# Changes to a minibinder against an AraC family regulator

The target is an AraC family transcriptional regulator from Paenibacillaceae.

Target sequence: MSVEIVERPTLLAAVIQVPRDGAKVREAWKQVEVLLADHPAVADRENGLVFIPEWQWKTGVETLWVGVEIRDAEGLPQGLQTVSLPARTYARIRVRGDKQRMWETYEELSAWFRSGPYERDTEEGSLGFESNPLHPVNPFDIPADEINDFHFDIYAPIKQP

Starting binder sequence: MSKKELREFLIRILEKLIKKAKKYIGEDGNSSVFDNMNVDDMTIEELTEKINMFLFIFYIYFL

Predicted structure:
């Protein structure tokens, strides 16, 4: 369990906006699946994305965006918005284990930023995201109060010099 | 409310959230990460962000 510094290319996603609520995240994912079933714009069918407004750590996260990576926005169904992230550097940490490991992993990422030379980018408009493998088990199919086997990556944006 | 009073209030909130987190993890949920979280050394900004992170985790994964 260690933080990796990774460079990622431009990311474009089709998303549904939801409040900070595990059940609403799951409902949004199911709608994304319905709307984009076999849709040619989808670039990555192996991962579901949850975008986090990093500037809201200061005031309380109120809003999330749930979606999937797309190649372009052509022909997207009604009901979807887009999120566009530039190529940039992230701190990435993998969550793998039970509820205790999940919570500890969030704390490990926080401690890494607090003690290290890198600054988390929490300026307005800065988005982090969680990448959730949908196979072999889709976490969005498991109720929030029942899930206890976590496997996802947290990407936290690093402030550019 | 003074900055001292605000800071003491935020520390009390965070300590309650840590206690609740330990209950949610279960009785085997003792964790050095929580025990080493030296809240007395955090600024008001750090306390606030930590509180918001705990609430995020609760609303996404436990509630």
């Amino acid at each position: 369990m260690s933080v990796e510094i990774v460079e990622r290319p431009t990311l474009l996603a089709a998303v549904i906006q939801v409040p900070r609520d595990g059940a609403k995240v799951r409902e949004a994912w199911k709608q994304v699946e319905v709307l984009l079933a076999d849709h040619p714009a989808v670039a990555d069918r192996e991962n579901g994305l949850v975008f986090i407004p990093e500037w809201q750590w200061k005031t309380g996260v109120e809003t999330l965006w749930v979606g999937v990576e797309i190649r372009d926005a052509e022909g997207l169904p009604q009901g979807l918005q887009t999120v566009s992230l530039p190529a940039r550097t992230y701190a990435r940490i993998r969550v793998r284990g039970d509820k205790q490991r999940m919570w500890e992993t969030y704390e490990e990422l926080s401690a890494w930023f607090r003690s290290g030379p890198y600054e988390r980018d929490t300026e307005e408009g800065s988005l982090g995201f969680e990448s959730n493998p949908l196979h072999p088990v889709n976490p969005f199919d498991i109720p929030a109060d029942e899930i206890n086997d976590f496997h996802f990556d947290i990407y936290a944006p690093i402030k550019q010099p | 409310m003074s900055k001292k009073e605000l800071r003491e209030f935020l520390i009390r909130i965070l300590e309650k959230l840590i206690k609740k987190a330990k209950k949610y993890i279960g009785e085997d949920g003792n964790s050095s990460v929580f025990d080493n979280m030296n809240v007395d050394d955090m600024t008001i900004e750090e306390l606030t962000e930590k509180i918001n992170m705990f609430l995020f985790i609760f609303y996404i994964y436990f509630l």

All structures and binding effects described here are computed predictions, not laboratory measurements.

## Mutant 1

The binder changes F to K at position 34, K to R at 50, M to V at 53 and I to M at 60. Predicted affinity is about the same, so the starting design remains the current lead. Binder K34 loses the phenylalanine's contact with target W103. Binder R50 preserves the salt bridge to target E107, V53 still meets target W57 and Y106, and M60 additionally reaches target V25.

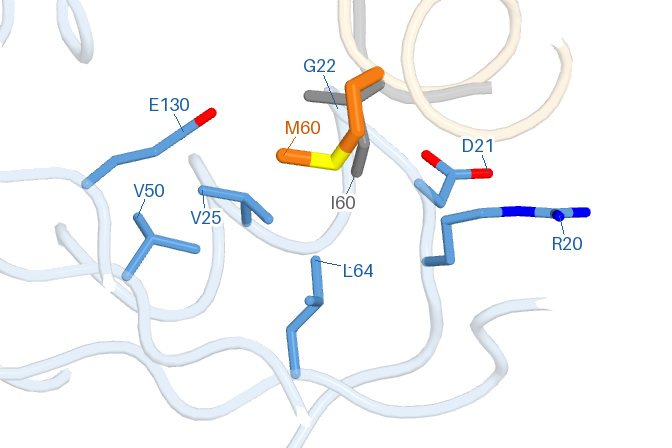
I to M at position 60 near target R20, V25 and L64, with the old side chain gray, the new one orange and target residues blue. Each close-up shows one of several predicted models, with close polar atoms joined by dashes; the description keeps to bonds found in a majority of the models.

## Mutant 2

The changes are I to L at position 25, F to L at 58, Y to D at 59 and L to N at 63. They are expected to enhance affinity, and this mutant becomes the current lead. Binder D59 keeps the backbone hydrogen bond to target G22 and adds a salt bridge with target R20. Position 63, previously unengaged, forms a backbone hydrogen bond to target R26, while both new leucines preserve their predecessors' contacts. The added polar links plausibly help, although no change is isolated.

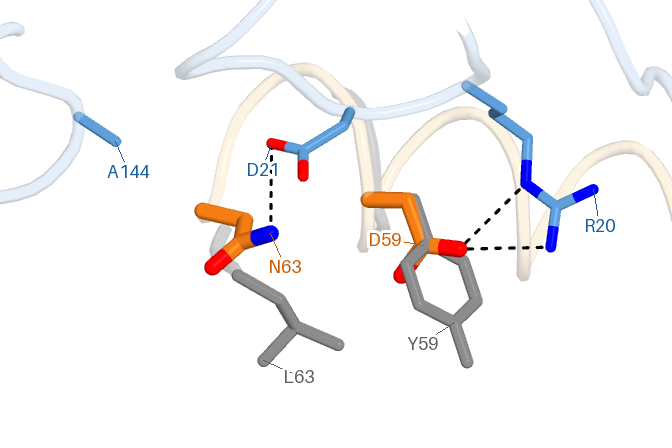
Y to D at position 59 and L to N at 63, with target R20, D21 and A144.

## Mutant 3

This mutant combines E to I at position 46, L to D at 55, D to Q at 59 and I to D at 60. It ranks far lower. Binder positions 46 and 59 lose salt bridges to target R114 and R20, respectively, although D55 takes up the latter. Binder D60 gives up the isoleucine's contact with target L64, and a carboxylate is probably costly in this partly nonpolar site.

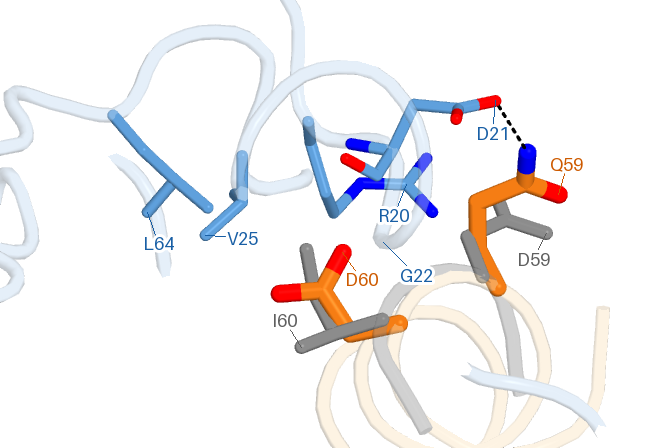
I to D at position 60 and D to Q at 59, with target R20, D21 and L64.

## Mutant 4

Changing L to Q at position 25, N to F at 52, F to I at 54 and L to I at 58 is expected to reduce affinity. Binder N52 donates a hydrogen bond to the backbone of target W57, which a phenyl ring cannot do, and F52 instead lies along target K58 to G60. Both isoleucines still touch target W103, but binder links to target E104 and R114 disappear.

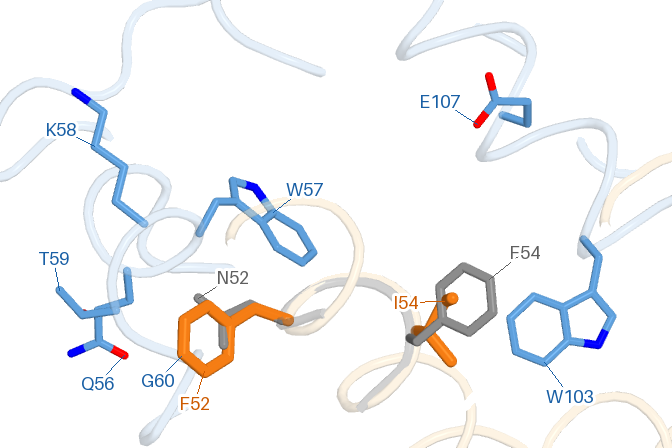
N to F at position 52 and F to I at 54, with target W57, G60 and W103.

## Mutant 5

Here the changes are D to H at position 28, F to I at 34, N to W at 52 and Y to L at 61. Predicted affinity is much lower. Binder Y61 sits among target M102, Y106, F150 and F152, hydrogen bonding to Y106 and E130. Leucine loses both bonds and the phenylalanine contacts, suggesting that this pocket needs a polar tip. Binder W52 also forfeits the bond to target W57.

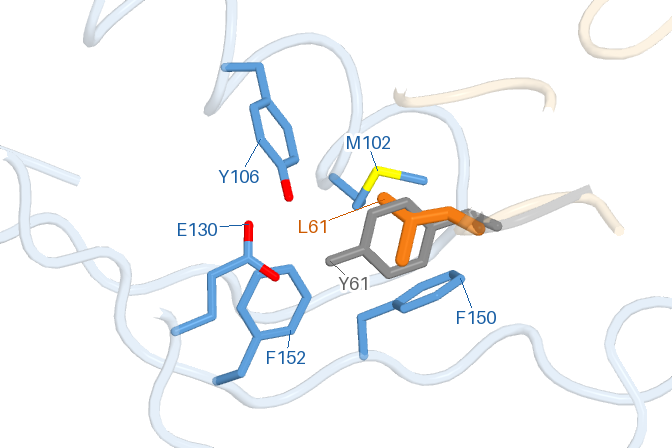
Y to L at position 61, with target Y106, E130, F150 and F152.

## Mutant 6

With I to V at position 11, M to Q at 53, L to K at 55 and I to V at 60, predicted affinity is essentially unchanged, and the current lead stays. Binder Q53 adds hydrogen bonds to target E107 and S110, while the shorter V60 only grazes target R20, D21 and L64. These effects may cancel.

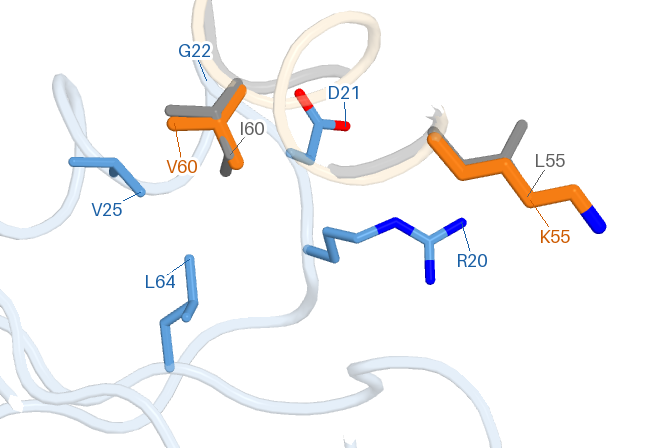
I to V at position 60 and L to K at 55, with target R20, D21 and L64.

## Mutant 7

The binder takes F to L at position 34, E to I at 49, F to L at 54 and F to Y at 56. It ranks about level and is not carried forward. Binder Y56 uses its hydroxyl to bond with target E130, and I49 settles against target W57 and K58. Losses may offset this: binder L58 leaves target W103, and binder Y61 loses its hydrogen bond to target Y106.

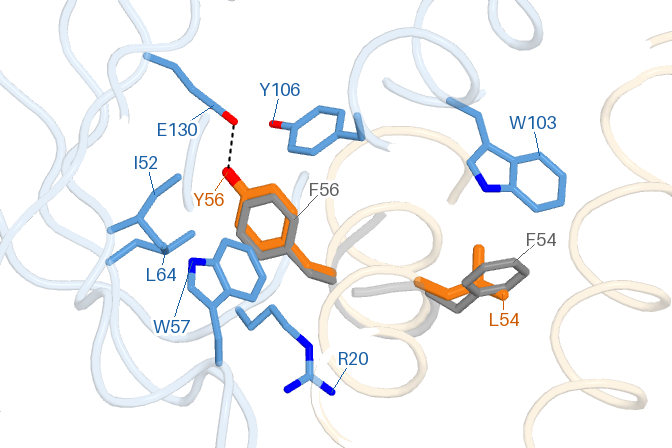
F to Y at position 56 and F to L at 54, with target W57, W103 and E130.

## Mutant 8

This mutant carries M to F at position 53, L to D at 55, F to V at 56 and L to Q at 58. The set is expected to reduce affinity sharply. Binder F56 spans target R20, I52, W57, V61, L64 and Y106, whereas valine falls short of I52, L64 and Y106. An underfilled pocket is a likely cause, even though binder F53 gains contact with target W57.

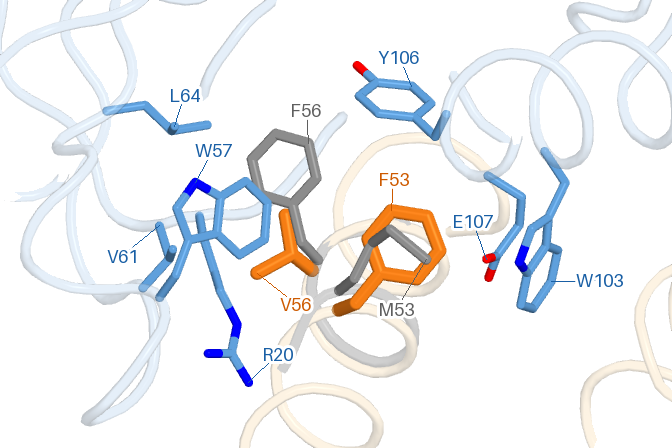
F to V at position 56 and M to F at 53, with target W57, L64 and Y106.

## Mutant 9

The changes are M to I at position 37, E to V at 49, F to Y at 56 and Y to K at 61. Predicted affinity is higher, making this the current lead. Binder K61 lays its hydrocarbon stem against target M102, Y106 and F152 and forms a salt bridge with target E130. Binder Y56 hydrogen bonds to the same glutamate, while V49 rests on target W57 and K58. Mutant 7 also has Y56 without a net gain, so the benefit may depend on the lysine or on the combination.

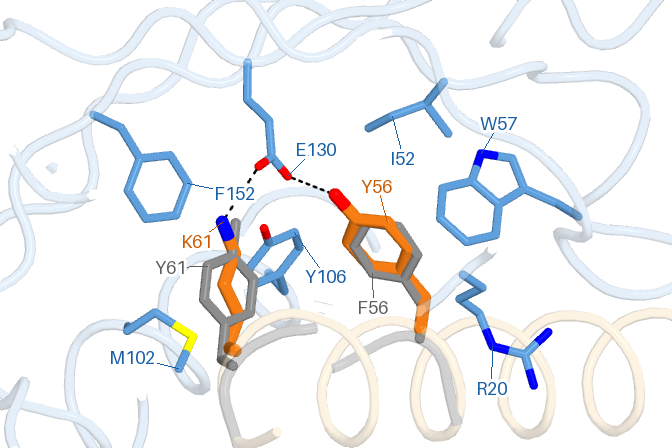
F to Y at position 56 and Y to K at 61, with target W57, Y106 and E130.

## Mutant 10

With E to Y at position 27, V to I at 49, F to Y at 54 and Y to E at 56, the binder ranks far lower. Binder E56 loses the ring's contacts with target I52, L64 and Y106 and its bond to target E130. Negative charge probably suits this hydrophobic, acid-bordered pocket poorly, outweighing new hydrogen bonds from binder Y54 to target W103 and E107.

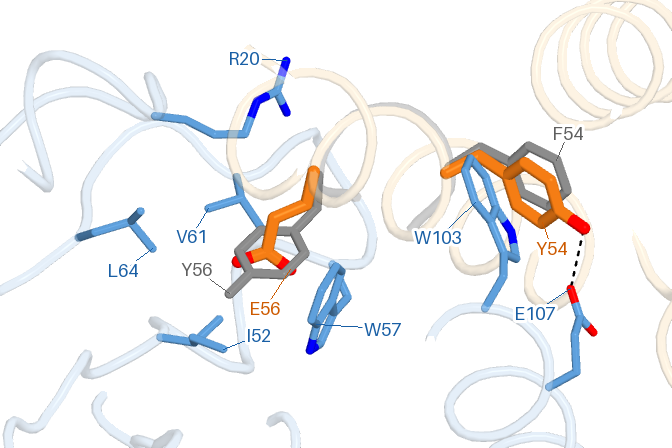
Y to E at position 56 and F to Y at 54, with target I52, L64, W103 and E107.

## Mutant 11

This mutant joins M to I at position 53, I to W at 57, K to G at 61 and N to Q at 63. Predicted affinity is far lower. Lacking a side chain, binder G61 cannot pair with target E130, and Q63 loses the asparagine's hydrogen bonds to target D21, A23 and R26. Binder W57 extends to target F152, apparently too little compensation.

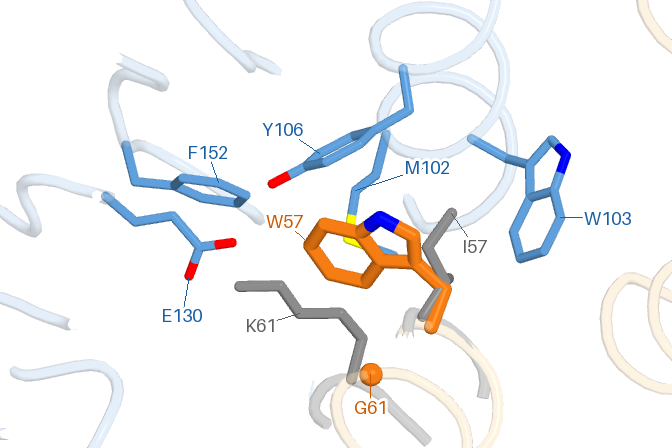
I to W at position 57 and K to G at 61, with target W103, E130 and F152.

## Mutant 12

Changing D to E at position 41, M to E at 42, N to H at 52 and Y to I at 56 is expected to reduce affinity greatly. Binder I56 no longer reaches target I52, L64, Y106 or E130, suggesting that hydrophobicity cannot replace a ring's length and shape. Binder positions 41 and 46 also lose their links to target R114.

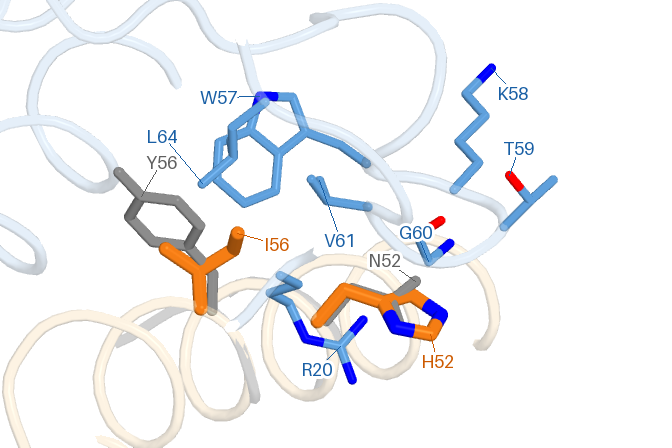
Y to I at position 56 and N to H at 52, with target R20, W57 and G60.

## Mutant 13

The binder changes V to H at position 33, F to V at 34, M to W at 53 and K to W at 61. It ranks much lower. Binder W61 spreads onto target P139, F140, I147 and F150 but sacrifices the salt bridge to target E130. Binder W53 also touches more of the target, so broader contact seems a poor exchange for charge pairing.

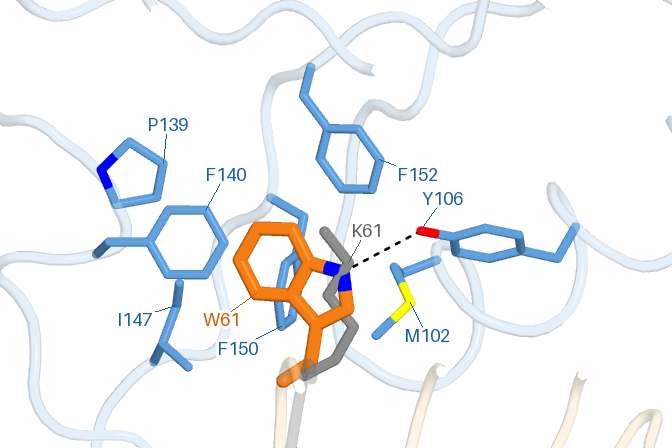
K to W at position 61, with target Y106, P139, F140 and F150.

## Mutant 14

Here F to L at position 34 accompanies I to Y at 37, D to Q at 41 and F to A at 54. Predicted affinity is lower. Binder Y37 gains hydrogen bonds to target W103 and E107, but Q41 loses the link to target R114. Binder L34 and A54 still touch target W103, though they presumably cover less of it than the phenylalanines do.

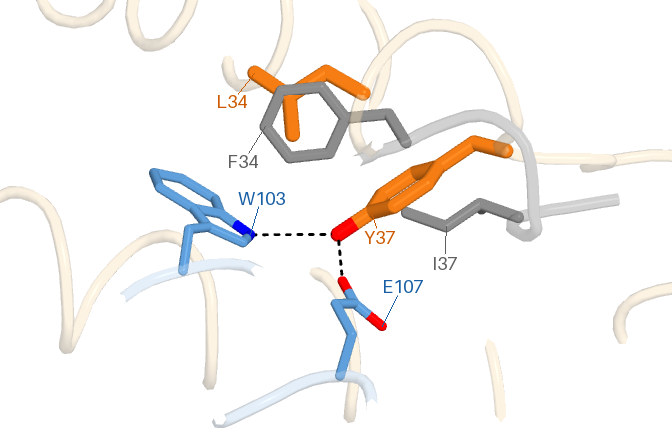
I to Y at position 37 and F to L at 34, with target W103 and E107.

## Mutant 15

The changes are E to T at position 27, S to Q at 31, F to Y at 34 and K to S at 61. They are expected to reduce affinity substantially. Binder S61 stays beside target M102 but is too short for target E130, so polarity alone seems insufficient. Binder Y34 also loses contact with target W103.

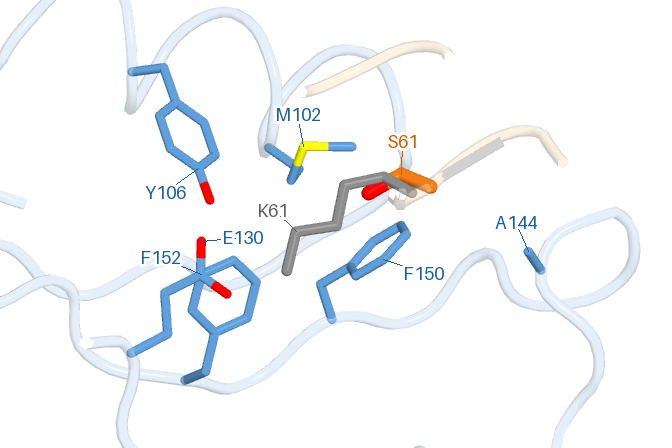
K to S at position 61, with target M102, Y106 and E130.

## Mutant 16

This mutant has L to P at position 25, E to Q at 27, E to Q at 46 and N to L at 63. Predicted affinity holds roughly steady, and the current lead is retained. Binder Q46 loses the salt bridge to target R114, and L63 loses the bonds to target D21, A23 and R26. Either these links are dispensable, or new binder loop bonds to target D98 and Q100 may compensate.

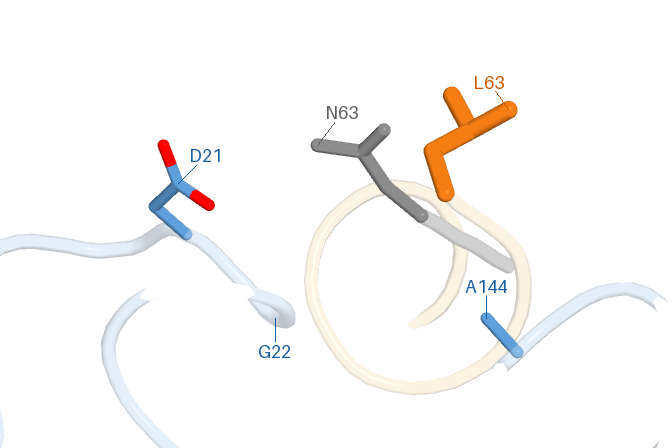
N to L at position 63, with target D21, G22 and A144.

## Mutant 17

With S to L at position 32, I to H at 37, N to Q at 52 and L to D at 55, the binder ranks lower. Binder Q52 keeps an amide but loses the bond to the backbone of target W57, perhaps because its extra methylene misplaces the donor. The other changed positions have little target contact before or after.

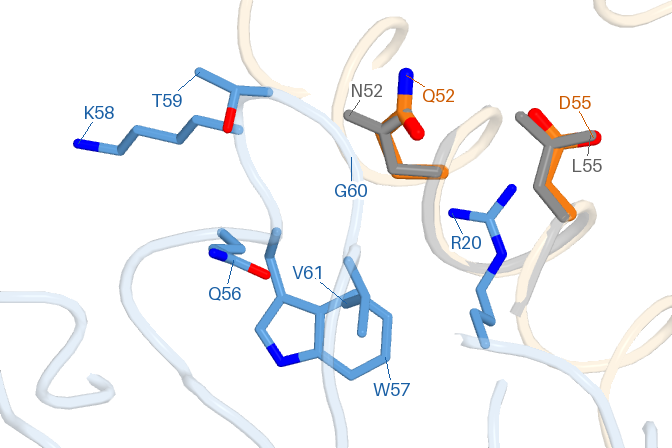
N to Q at position 52 and L to D at 55, with target R20, W57 and G60.

## Mutant 18

The binder takes A to L at position 21, F to M at 34, M to Q at 42 and I to Y at 57. Predicted affinity is much lower. Binder Y57 keeps the isoleucine's partners and adds hydrogen bonding, so its own contacts do not explain the result. Crowding is possible, since binder L25 and L58 leave target W103 and binder K61 leaves target Y106.

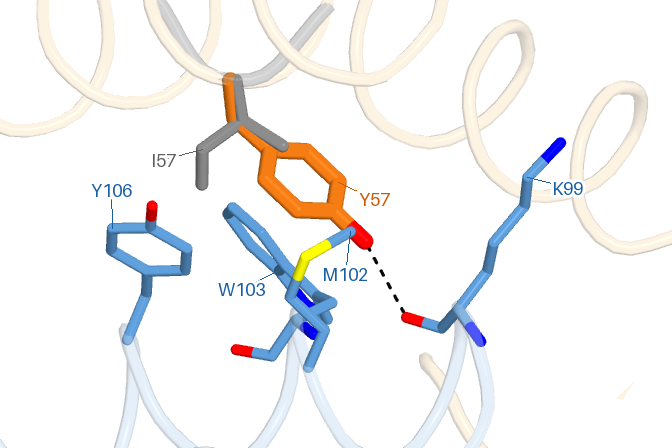
I to Y at position 57, with target K99, M102, W103 and Y106.

## Mutant 19

Changing A to L at position 21, K to D at 50, I to L at 60 and K to E at 61 is expected to reduce affinity. The charge reversals remove salt bridges to target E107 and E130. Binder D50 now sits near the like charge of target E107, although its pairing with target R114 may soften the loss. Binder L60 makes only glancing contacts.

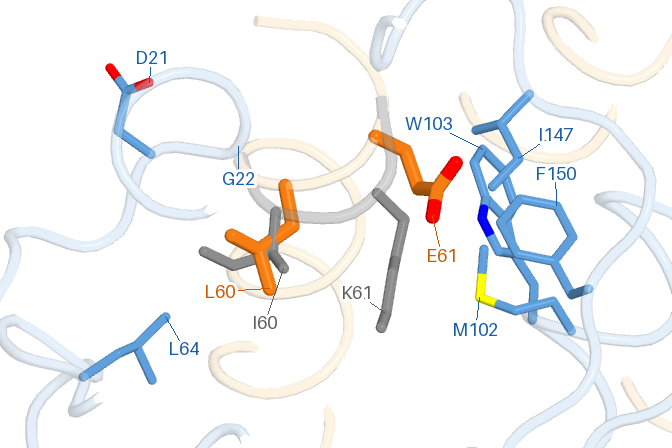
K to E at position 61 and I to L at 60, with target L64, M102 and F150.

## What the target favors

The best design overall is mutant 9, which also carries the changes of mutant 2.

Final binder sequence: MSKKELREFLIRILEKLIKKAKKYLGEDGNSSVFDNINVDDMTIEELTVKINMFLYILDIKFN

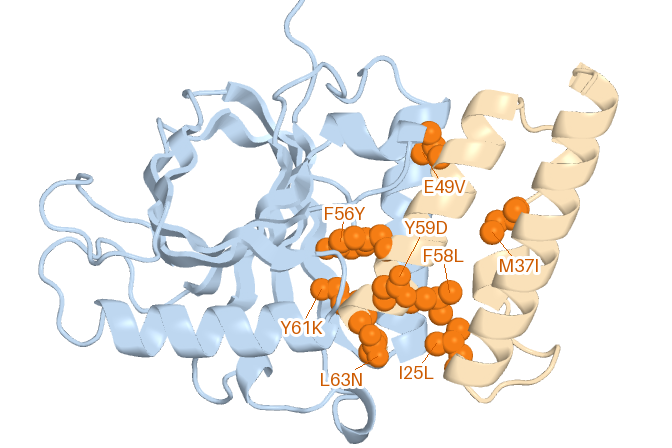
The final complex, with the target pale blue, the binder pale orange and side chains that differ from the start as orange spheres.

The binder's second helix carries most of the modelled interface. Because changes come in groups, each positional preference is an inference.

The predictions favor tyrosine or phenylalanine at binder position 56, filling the pocket around target I52, W57 and L64. At 61 they favor a long side chain whose polar tip reaches target E130, such as lysine or tyrosine. Isoleucine suits 57, asparagine at 52 fits the target's backbone, and isoleucine, methionine or valine suits 60. Around this core, the favored design pairs an acid at 59 with target R20 and a base at 50 with target E107, while nonpolar residues at 34, 54 and 58 cover target W103.

The predictions disfavor nonaromatic residues at 56, large rings at 57, bulkier replacements at 52, acids at 50 or 60, and anything at 61 that abandons target E130, even when it touches more surface.